# An antibody Fv against a DUF1971 domain

The target is a DUF1971 domain-containing protein from Alphaproteobacteria, and the sequence shown may be a single domain of it. The site spans strands, a short helix and neighboring loops. Every structure and outcome here is a computed prediction, and none has been tested experimentally.

Target sequence: MLNTFPNNLVRYSETSVFNEDTVPEGLQRNHKTKPGVWAKAVVTRGSIDYILEDTPEDVLRVDAGNFALIEPEVPHHVRVTGEVTFQLEFYRAQNT

Starting design: VH: QVQLQESGPGLVKPSQTLSLTCSFSGFSDSFSSIDIGWIRQPSGKGLEWLAHIDSNGMADYNPSLKSRLTISKDTSKNQVSLKITSVTAADTAVYFCAREAPYLSAFLDWGQGTLVTVSS VL: DIQMTQSTSSLSASVGDRVTITCRASQDIRYYLSWYQQKPGKAVKLLIYYDDTLQSGVPSRFSGSGSGTDYTLTISSLQQEDFATYFCLQTYEFSTTFGQGTKLEIK

Predicted complex (target, then binder):
């Protein structure tokens, strides 16, 4: 709905593909990306819950074929309650 | 279960180029997604970040050393290399590689380090 | 460039003591601070990231706090295995910097 993803970003890093047994504990606890770093939590099987620490009651469920957009410096965590396959992609401005 | 191992020459003469290699072991898919940084520590001194290279090959360097540093990645060998040109005694240190986890904004996994001595 | 200062280079303490180690940044780093433990013969270990989040497997006697430019690592009841050197790291910039380190020694 809202188009907040800047046009000048490049994917500079990504995680391995996680499942319910391999998701890092660090993603399931309060964390945030660096200033200027955007991320997408891309789900290909099952679902994740994307939870902002400032509004933990507003759970965003992300189903297969979709992604959560992670804005810079926003405290959040991921919750996994069942079978899932997902990966994080990290983006920053390209040096010109 | 990612493990990192530094490899270096041990002894390097002044004015030469120091070459270091960080090798990965563990799940092979995990290595393609890993950001690697290099950190050094002179004897009895603190840690100094040198450079990192992300999983897609973008690099950042310590500004005070940038003209002497080159970091590169060889995905066919699961290795990251650091070169330091024109070394002096001030480059004598233990050199570490470490996995930077972008989702933590921190260095999660560290190698044991390799000592490099710059001496005639 | 962001400078990180650990004003205490060495600190003596006894088992069971409450210990605090401080780190100051030259500018606001907005909680992008991590703490590391170094022991001879062992790999450097991440303790705390994002100021106050405890890394998996780290004992709960370790805690972090701070804001802006001033950050602290606290060990609530010092154990024999906690004698080590402790470093802070800012990751606010991609050009990251460590503090000088604080060596925690047995009294």
């Amino acid at each position: 709905m809202l188009n907040t993803f800047p046009n000048n970003l490049v994917r500079y890093s990504e995680t391995s593909v996680f499942n319910e047994d391999t998701v890092p504990e660090g993603l399931q606890r309060n964390h945030k990306t660096k200033p200027g770093v955007w991320a997408k939590a891309v789900v290909t099987r099952g679902s994740i819950d994307y939870i902002l620490e400032d509004t933990p009651e507003d759970v965003l469920r992300v189903d297969a074929g979709n992604f959560a957009l992670i804005e810079p410096e926003v405290p959040h965590h991921v919750r996994v309650t069942g079978e899932v396959t997902f990966q994080l992609e990290f983006y920053r401005a390209q040096n010109t | 279960q990612v493990q990192l191992q530094e490899s270096g020459p041990g002894l390097v003469k002044p004015s030469q180029t120091l070459s270091l290699t960080c090798s990965f072991s563990g799940f092979s898919d995990s290595f393609s997604s890993i950001d690697i940084g290099w950190i050094r520590q002179p004897s009895g001194k603190g840690l100094e970040w040198l450079a990192h290279i992300d999983s897609n090959g973008m690099a950042d360097y310590n500004p005070s050393l940038k003209s002497r540093l080159t970091i590169s990645k060889d995905t066919s060998k699961n290795q990251v290399s650091l070169k330091i040109t024109s070394v002096t005694a001030a480059d004598t240190a233990v050199y570490f590689c470490a996995r930077e986890a972008p989702y933590l904004s921190a260095f999660l996994d560290w190698g044991q380090g390799t000592l490099v001595t710059v001496s005639s | 460039d962001i400078q990180m200062t650990q004003s205490t280079s060495s600190l003596s303490a006894s088992v069971g003591d409450r210990v605090t180690i401080t780190c100051r940044a030259s500018q606001d780093i907005r909680y992008y601070l991590s703490w590391y433990q170094q022991k001879p013969g062992k790999a450097v270990k991440l303790l705390i990231y994002y100021d106050d989040t405890l890394q998996s497997g780290v004992p709960s006697r370790f805690s972090g706090s701070g804001s802006g430019t001033d950050y602290t690592l606290t060990i609530s009841s010092l154990q024999q295995e906690d004698f080590a050197t402790y470093f802070c790291l800012q990751t606010y910039e991609f050009s990251t910097t460590f503090g000088q380190g604080t060596k925690l020694e047995i009294k």

Numbering is sequential along each chain and follows no antibody scheme. Binder residues are labeled heavy or light, and all others belong to the target.

At the start, heavy CDR-H1 and CDR-H2 lie along the stretch from Arg11 to Ser16, with CDR-H2 also reaching Arg92. Heavy CDR-H3 meets Phe90 and the region from Pro24 to Leu27. The light chain covers the loop from Lys32 to Pro35 and extends to Glu25, Arg29 and Glu73. Each trial makes one swap in the best design so far and is judged against that design.

## Heavy CDR-H1 and CDR-H2

Trial 1, heavy S30H, leaves the ranking about where it was. The CDR-H1 serine has no consistent contact with the target, while histidine reaches far enough to hydrogen bond to the backbone of Thr22. Light Tyr50 also gains a bond to the Lys32 backbone. A polar contact at the edge of a site competes with water, which may be why the histidine earns nothing. The starting design stays.

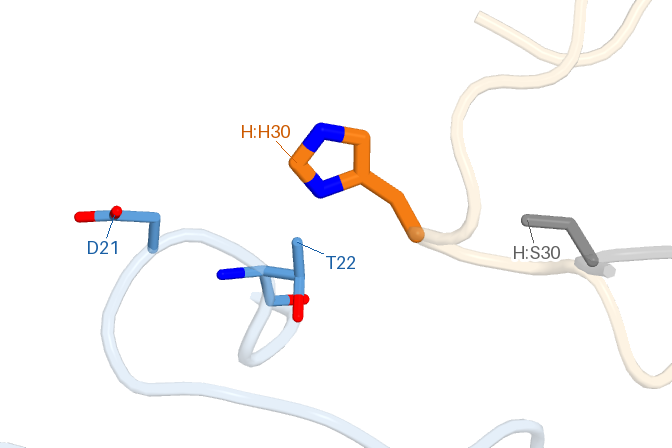
Heavy S30H near target Asp21 and Thr22, with the old binder laid onto the new pose, the old side chain in gray, the new one in orange and target residues in blue. Dashes in these pictures mark polar contacts in a single prediction; the text goes by what most predictions agree on, which may be fewer bonds.

In trial 2, heavy D54Y comes out far ahead in the prediction. The CDR-H2 aspartate lies against Tyr12 and forms a salt bridge with Arg92. Tyrosine gives up that bridge and keeps the Tyr12 contact. Heavy Ser55 gains a main-chain hydrogen bond with Tyr12, and the backbone of light Glu93 gains one to Lys34. An aromatic ring is probably a better neighbor for Tyr12 than a carboxylate, which is costly to shield from water, and Arg92 still has heavy Asp60 as a partner. The swap is carried forward.

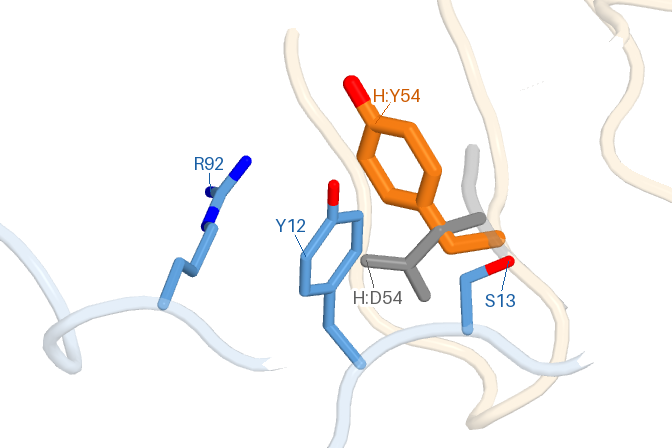
Heavy D54Y with target Tyr12, Ser13 and Arg92.

Heavy D29N, in trial 3, makes no appreciable difference. Aspartate at this CDR-H1 position rests against Ser16, and the similarly sized but neutral asparagine only grazes it. Neither the charge nor the closer contact appears to count for much, and the swap is not kept.

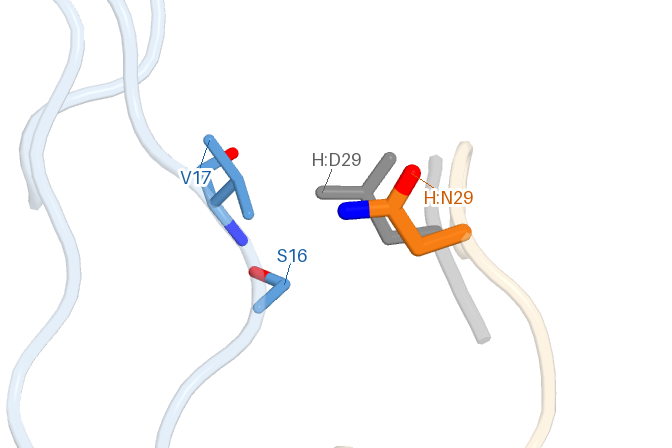
Heavy D29N beside target Ser16 and Val17.

Trial 4 makes heavy D60W, and the design ranks lower. The CDR-H2 aspartate forms a salt bridge with Arg92, whereas tryptophan simply lies against the arginine. Light Glu93 loses its backbone bond to Lys34, although heavy Ser105 now touches that lysine. Aromatic rings can pair well with arginine, but here the ring seems a poor substitute for an opposite charge. Heavy Asp60 stays.

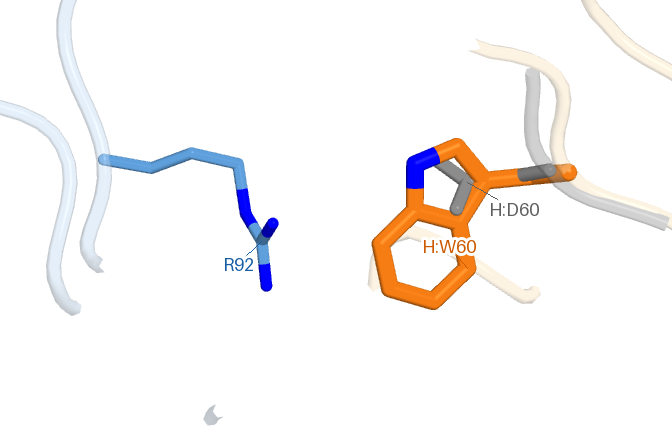
Heavy D60W next to target Arg92.

With heavy D60G in trial 5, the modelled interface deteriorates sharply. Glycine has no side chain to offer Arg92, so the salt bridge goes, and heavy Met58 loses its contact with the arginine too. Both replacements point to the value of the charge pair, with tryptophan perhaps recovering part of the loss through packing. Glycine may also loosen the local backbone. The aspartate is again retained.

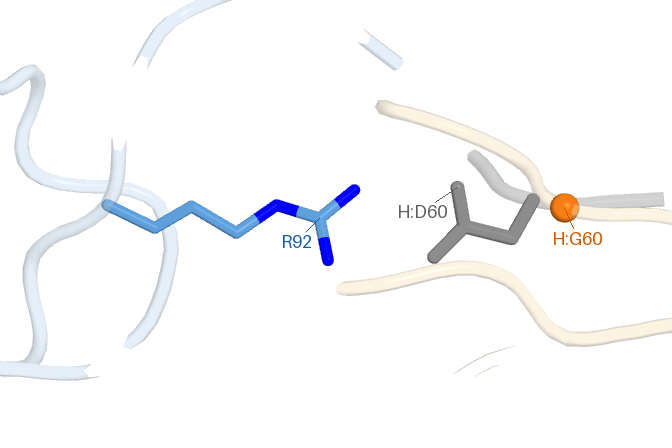
Heavy D60G and target Arg92.

Trial 6, heavy S33T, is computed to be roughly neutral. In the best design so far this CDR-H1 serine touches Thr15. Threonine keeps the hydroxyl and adds a methyl group, spreading the contact across Glu14, Thr15 and Ser16. There seems to be room for the methyl but little reward for it on this polar stretch, so the serine remains.

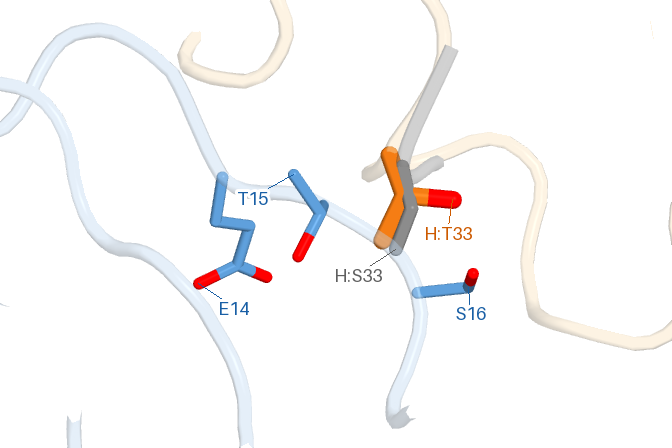
Heavy S33T along target Glu14, Thr15 and Ser16.

## CDR-L2 and CDR-H2 against the target backbone

Light T53Y, in trial 7, comes out behind in the prediction. The CDR-L2 threonine only brushes Arg29 and Asn30, while tyrosine settles against both and hydrogen bonds to the Asn30 backbone. Elsewhere, heavy Ser55 trades its packing against Ser13 for a bond to the Tyr12 backbone, and light Glu93 loses its bond to Lys34. The local contacts do not explain the decline, though fitting in the larger ring may disturb other parts of the interface. The swap is dropped.

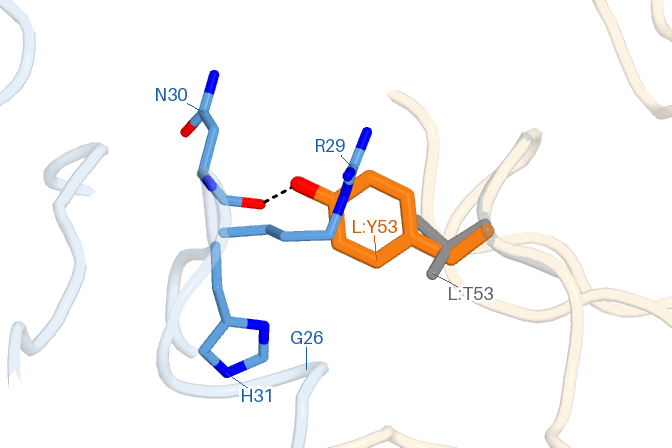
Light T53Y near target Gly26, Arg29, Asn30 and His31, with the old binder laid onto the new pose.

In trial 8, heavy N56S improves the modelled interface. The CDR-H2 asparagine touches Tyr12, pairs with it main chain to main chain, and hydrogen bonds to the Arg11 backbone. Serine keeps the Tyr12 contacts and directs its side-chain bond to the backbone of Tyr12 instead. Heavy Tyr103 picks up contact with Phe90, while heavy Ser55 loses its main-chain bond with Tyr12 and its packing against Ser13. The shorter polar side chain may fit the strand edge more comfortably. This variant becomes the best design so far.

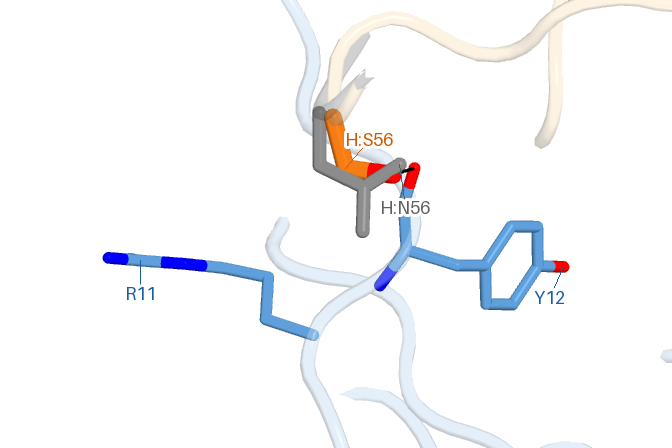
Heavy N56S at target Arg11 and Tyr12.

Trial 9 introduces light Y50Q, which is expected to enhance affinity. The CDR-L2 tyrosine lies against His31 and Lys32 and hydrogen bonds to the Lys32 backbone. Glutamine preserves that bond and the His31 contact but no longer presses against the lysine. A slim, flexible amide plausibly supplies the same bond with less crowding of this polar loop. The swap joins heavy D54Y and N56S.

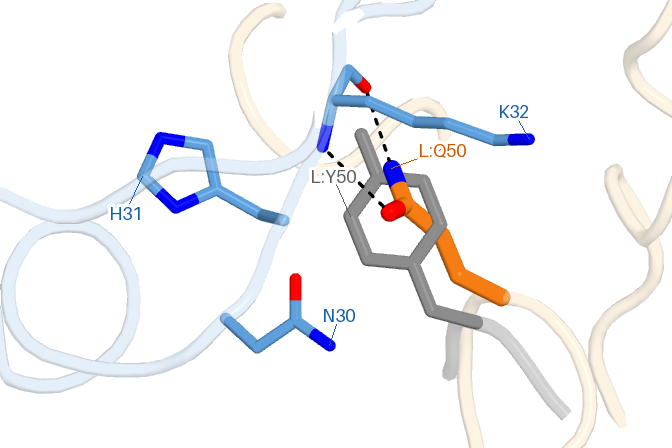
Light Y50Q with target Asn30, His31 and Lys32.

## The CDR-H1 rim near Ser16

Heavy D29T, in trial 10, ranks level with the best design so far. The aspartate now hydrogen bonds to Ser16 as well as touching it, and threonine keeps only a glancing contact. Heavy Tyr103 gains contact with Leu88. The Ser16 bond appears dispensable, and the design is left as it is.

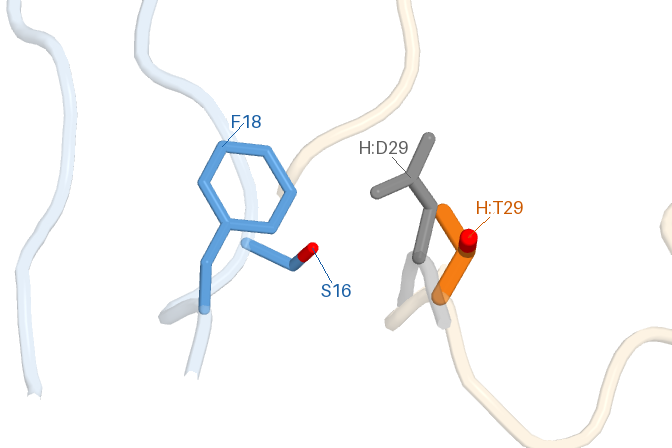
Heavy D29T near target Ser16 and Phe18.

Trial 11 tries heavy D29L, and the prediction hardly moves. Leucine cannot form the side-chain bond to Ser16 and only skims that residue, while heavy Ser33 loses its bond to the Thr15 backbone. Acidic, neutral polar and hydrophobic side chains all fare alike at heavy position 29, suggesting an exposed spot that contributes little. Aspartate stays.

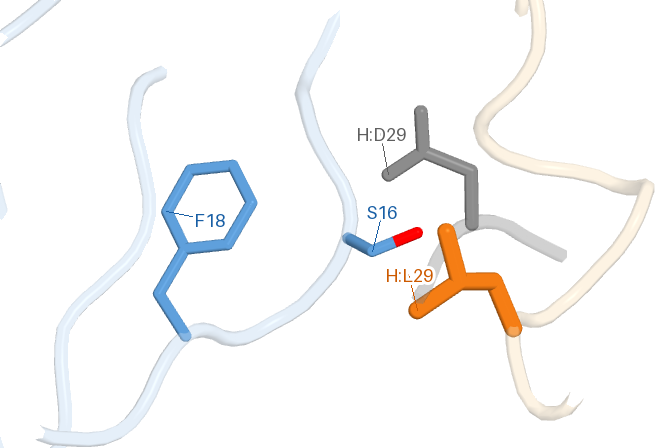
Heavy D29L beside target Ser16 and Phe18.

## Heavy-chain residues facing Phe90 and Ser13

Heavy Y103L, in trial 12, is computed to be strongly unfavorable. This CDR-H3 tyrosine spans Thr15, Pro24, Gly26, Leu27 and Phe90. Leucine keeps Pro24 and Leu27 and adds His31, but loses the others. Heavy Ser33 also loses its hold on Thr15, and heavy Ser55 exchanges its Ser13 bond for bonds to Glu14 and the Tyr12 backbone. A new contact between heavy Met58 and Arg92 does not make up the difference. Hydrophobicity alone seems insufficient here, and the long, flat ring is probably needed to fill the space between helix and strands. The tyrosine is kept.

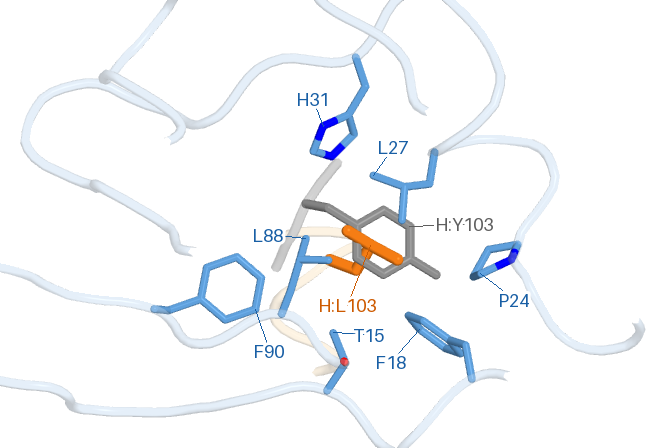
Heavy Y103L among target Thr15, Phe18, Pro24, Leu27, His31, Leu88 and Phe90.

In trial 13, heavy D35R ranks far lower. The CDR-H1 aspartate hydrogen bonds to Ser13. With arginine the complex cannot be placed reliably, so its contacts are unknown. A long, positive side chain may not fit where a short acid meets the strand, but size and charge cannot be separated from this result. The swap is discarded.

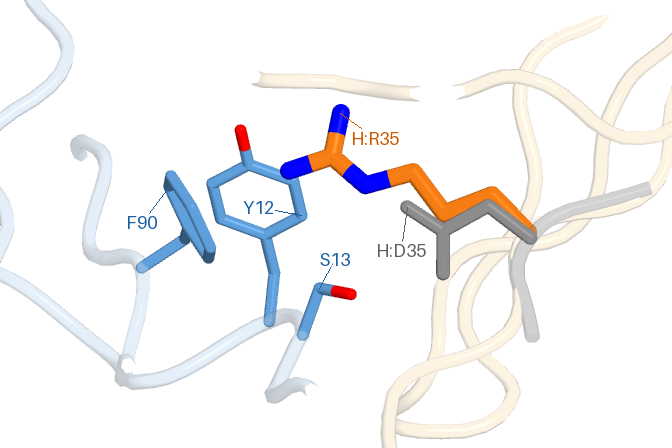
Heavy D35R near target Tyr12, Ser13 and Phe90, with the variant laid onto the earlier design's pose.

## Around the Lys34 loop and Ser16

Trial 14, light Y32F, has essentially no effect on the ranking. The CDR-L1 tyrosine lies across Lys32, Thr33, Lys34, Pro35 and Glu73, and hydrogen bonds to the Thr33 backbone. Phenylalanine retains all the packing without that bond, and heavy Ser105 loses contact with Lys34. The hydroxyl therefore looks optional, though removing it brings no gain and tyrosine remains.

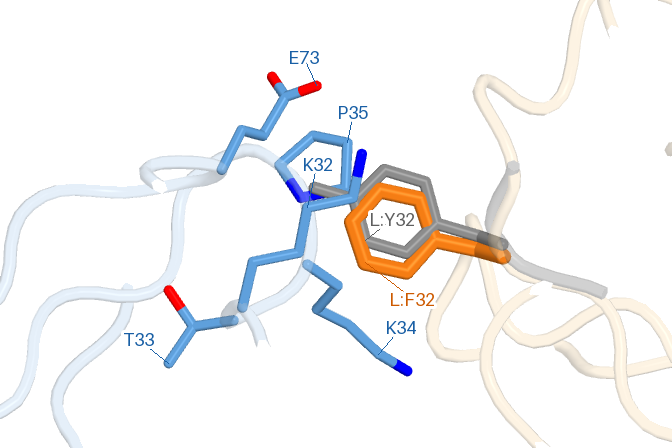
Light Y32F against target Lys32, Thr33, Lys34, Pro35 and Glu73.

Light T91A, in trial 15, comes out about even. This CDR-L3 residue hydrogen bonds to Lys34 through its own backbone, which alanine does equally well, and that probably explains the tolerance. Heavy Ser33 loses its Thr15 contacts at no evident cost. The swap is not carried forward.

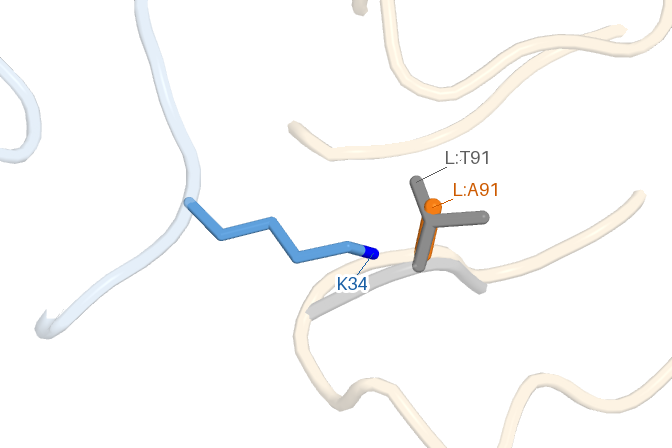
Light T91A with target Lys34.

With heavy S30G in trial 16, the prediction is little changed. The serine makes only faint contact with Ser16 and glycine makes no lasting contact, while neighboring heavy Asp29 gains a bond to the Val17 backbone. Together with the histidine trial, this suggests that the position asks little of its side chain. Serine stays.

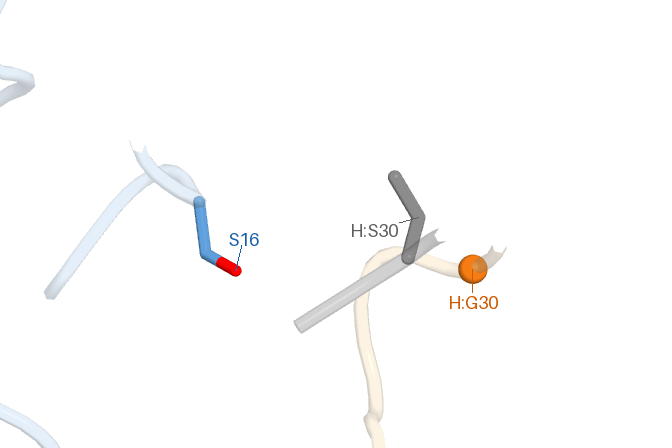
Heavy S30G near target Ser16.

Trial 17 makes light Y32P, which is expected to reduce affinity. Proline touches Lys32 and Lys34 but loses the tyrosine's contacts with Thr33, Pro35 and Glu73. Light Tyr31 comes to rest against Lys34 and Pro35, and heavy Tyr103 reaches Leu88, while heavy Ser33 and Ser105 lose contact with Thr15 and Lys34, respectively. Those heavy-chain losses also occur in neutral trials. Since phenylalanine is tolerated, the likelier cause is the missing aromatic surface, possibly along with proline's constraint on the backbone. The swap is not kept.

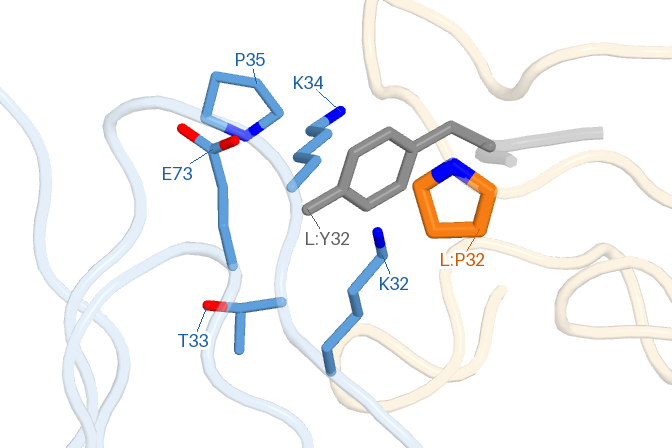
Light Y32P with target Lys32, Thr33, Lys34, Pro35 and Glu73.

## The resulting design

The best design overall is the one from trial 9, carrying heavy D54Y, heavy N56S and light Y50Q. It ranks far higher than the start, and its interface is predicted with confidence.

Final design: VH: QVQLQESGPGLVKPSQTLSLTCSFSGFSDSFSSIDIGWIRQPSGKGLEWLAHIYSSGMADYNPSLKSRLTISKDTSKNQVSLKITSVTAADTAVYFCAREAPYLSAFLDWGQGTLVTVSS VL: DIQMTQSTSSLSASVGDRVTITCRASQDIRYYLSWYQQKPGKAVKLLIYQDDTLQSGVPSRFSGSGSGTDYTLTISSLQQEDFATYFCLQTYEFSTTFGQGTKLEIK

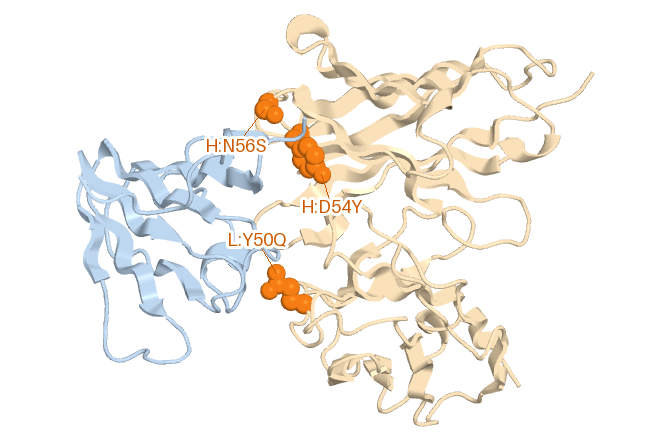
The whole final complex, with the target in pale blue, the binder in pale orange and the side chains that differ from the start as orange spheres.

## What this target wants from a binder

The predictions favor aromatic side chains at heavy 54 against Tyr12, at heavy 103 between Pro24, Leu27 and Phe90, and at light 32 across the loop from Lys32 to Pro35. Tyrosine suits each, and phenylalanine does as well at light 32. They also favor aspartate at heavy 60 opposite Arg92 and at heavy 35 beside Ser13, although only arginine is tested as an alternative at 35. Where the binder meets the target backbone, smaller polar residues come out ahead: serine at heavy 56 for Tyr12 and glutamine at light 50 for Lys32.

Heavy 29, 30 and 33 and light 91 tolerate the swaps tried without predicted benefit. The predictions argue against removing the acid at heavy 60, placing arginine at heavy 35, shrinking heavy 103 to leucine, putting proline at light 32 or enlarging light 53 to tyrosine. Extra contacts at the rim bring no computed gain in these trials, and the better-ranked designs instead come from refitting side chains that already engage Tyr12 and Lys32.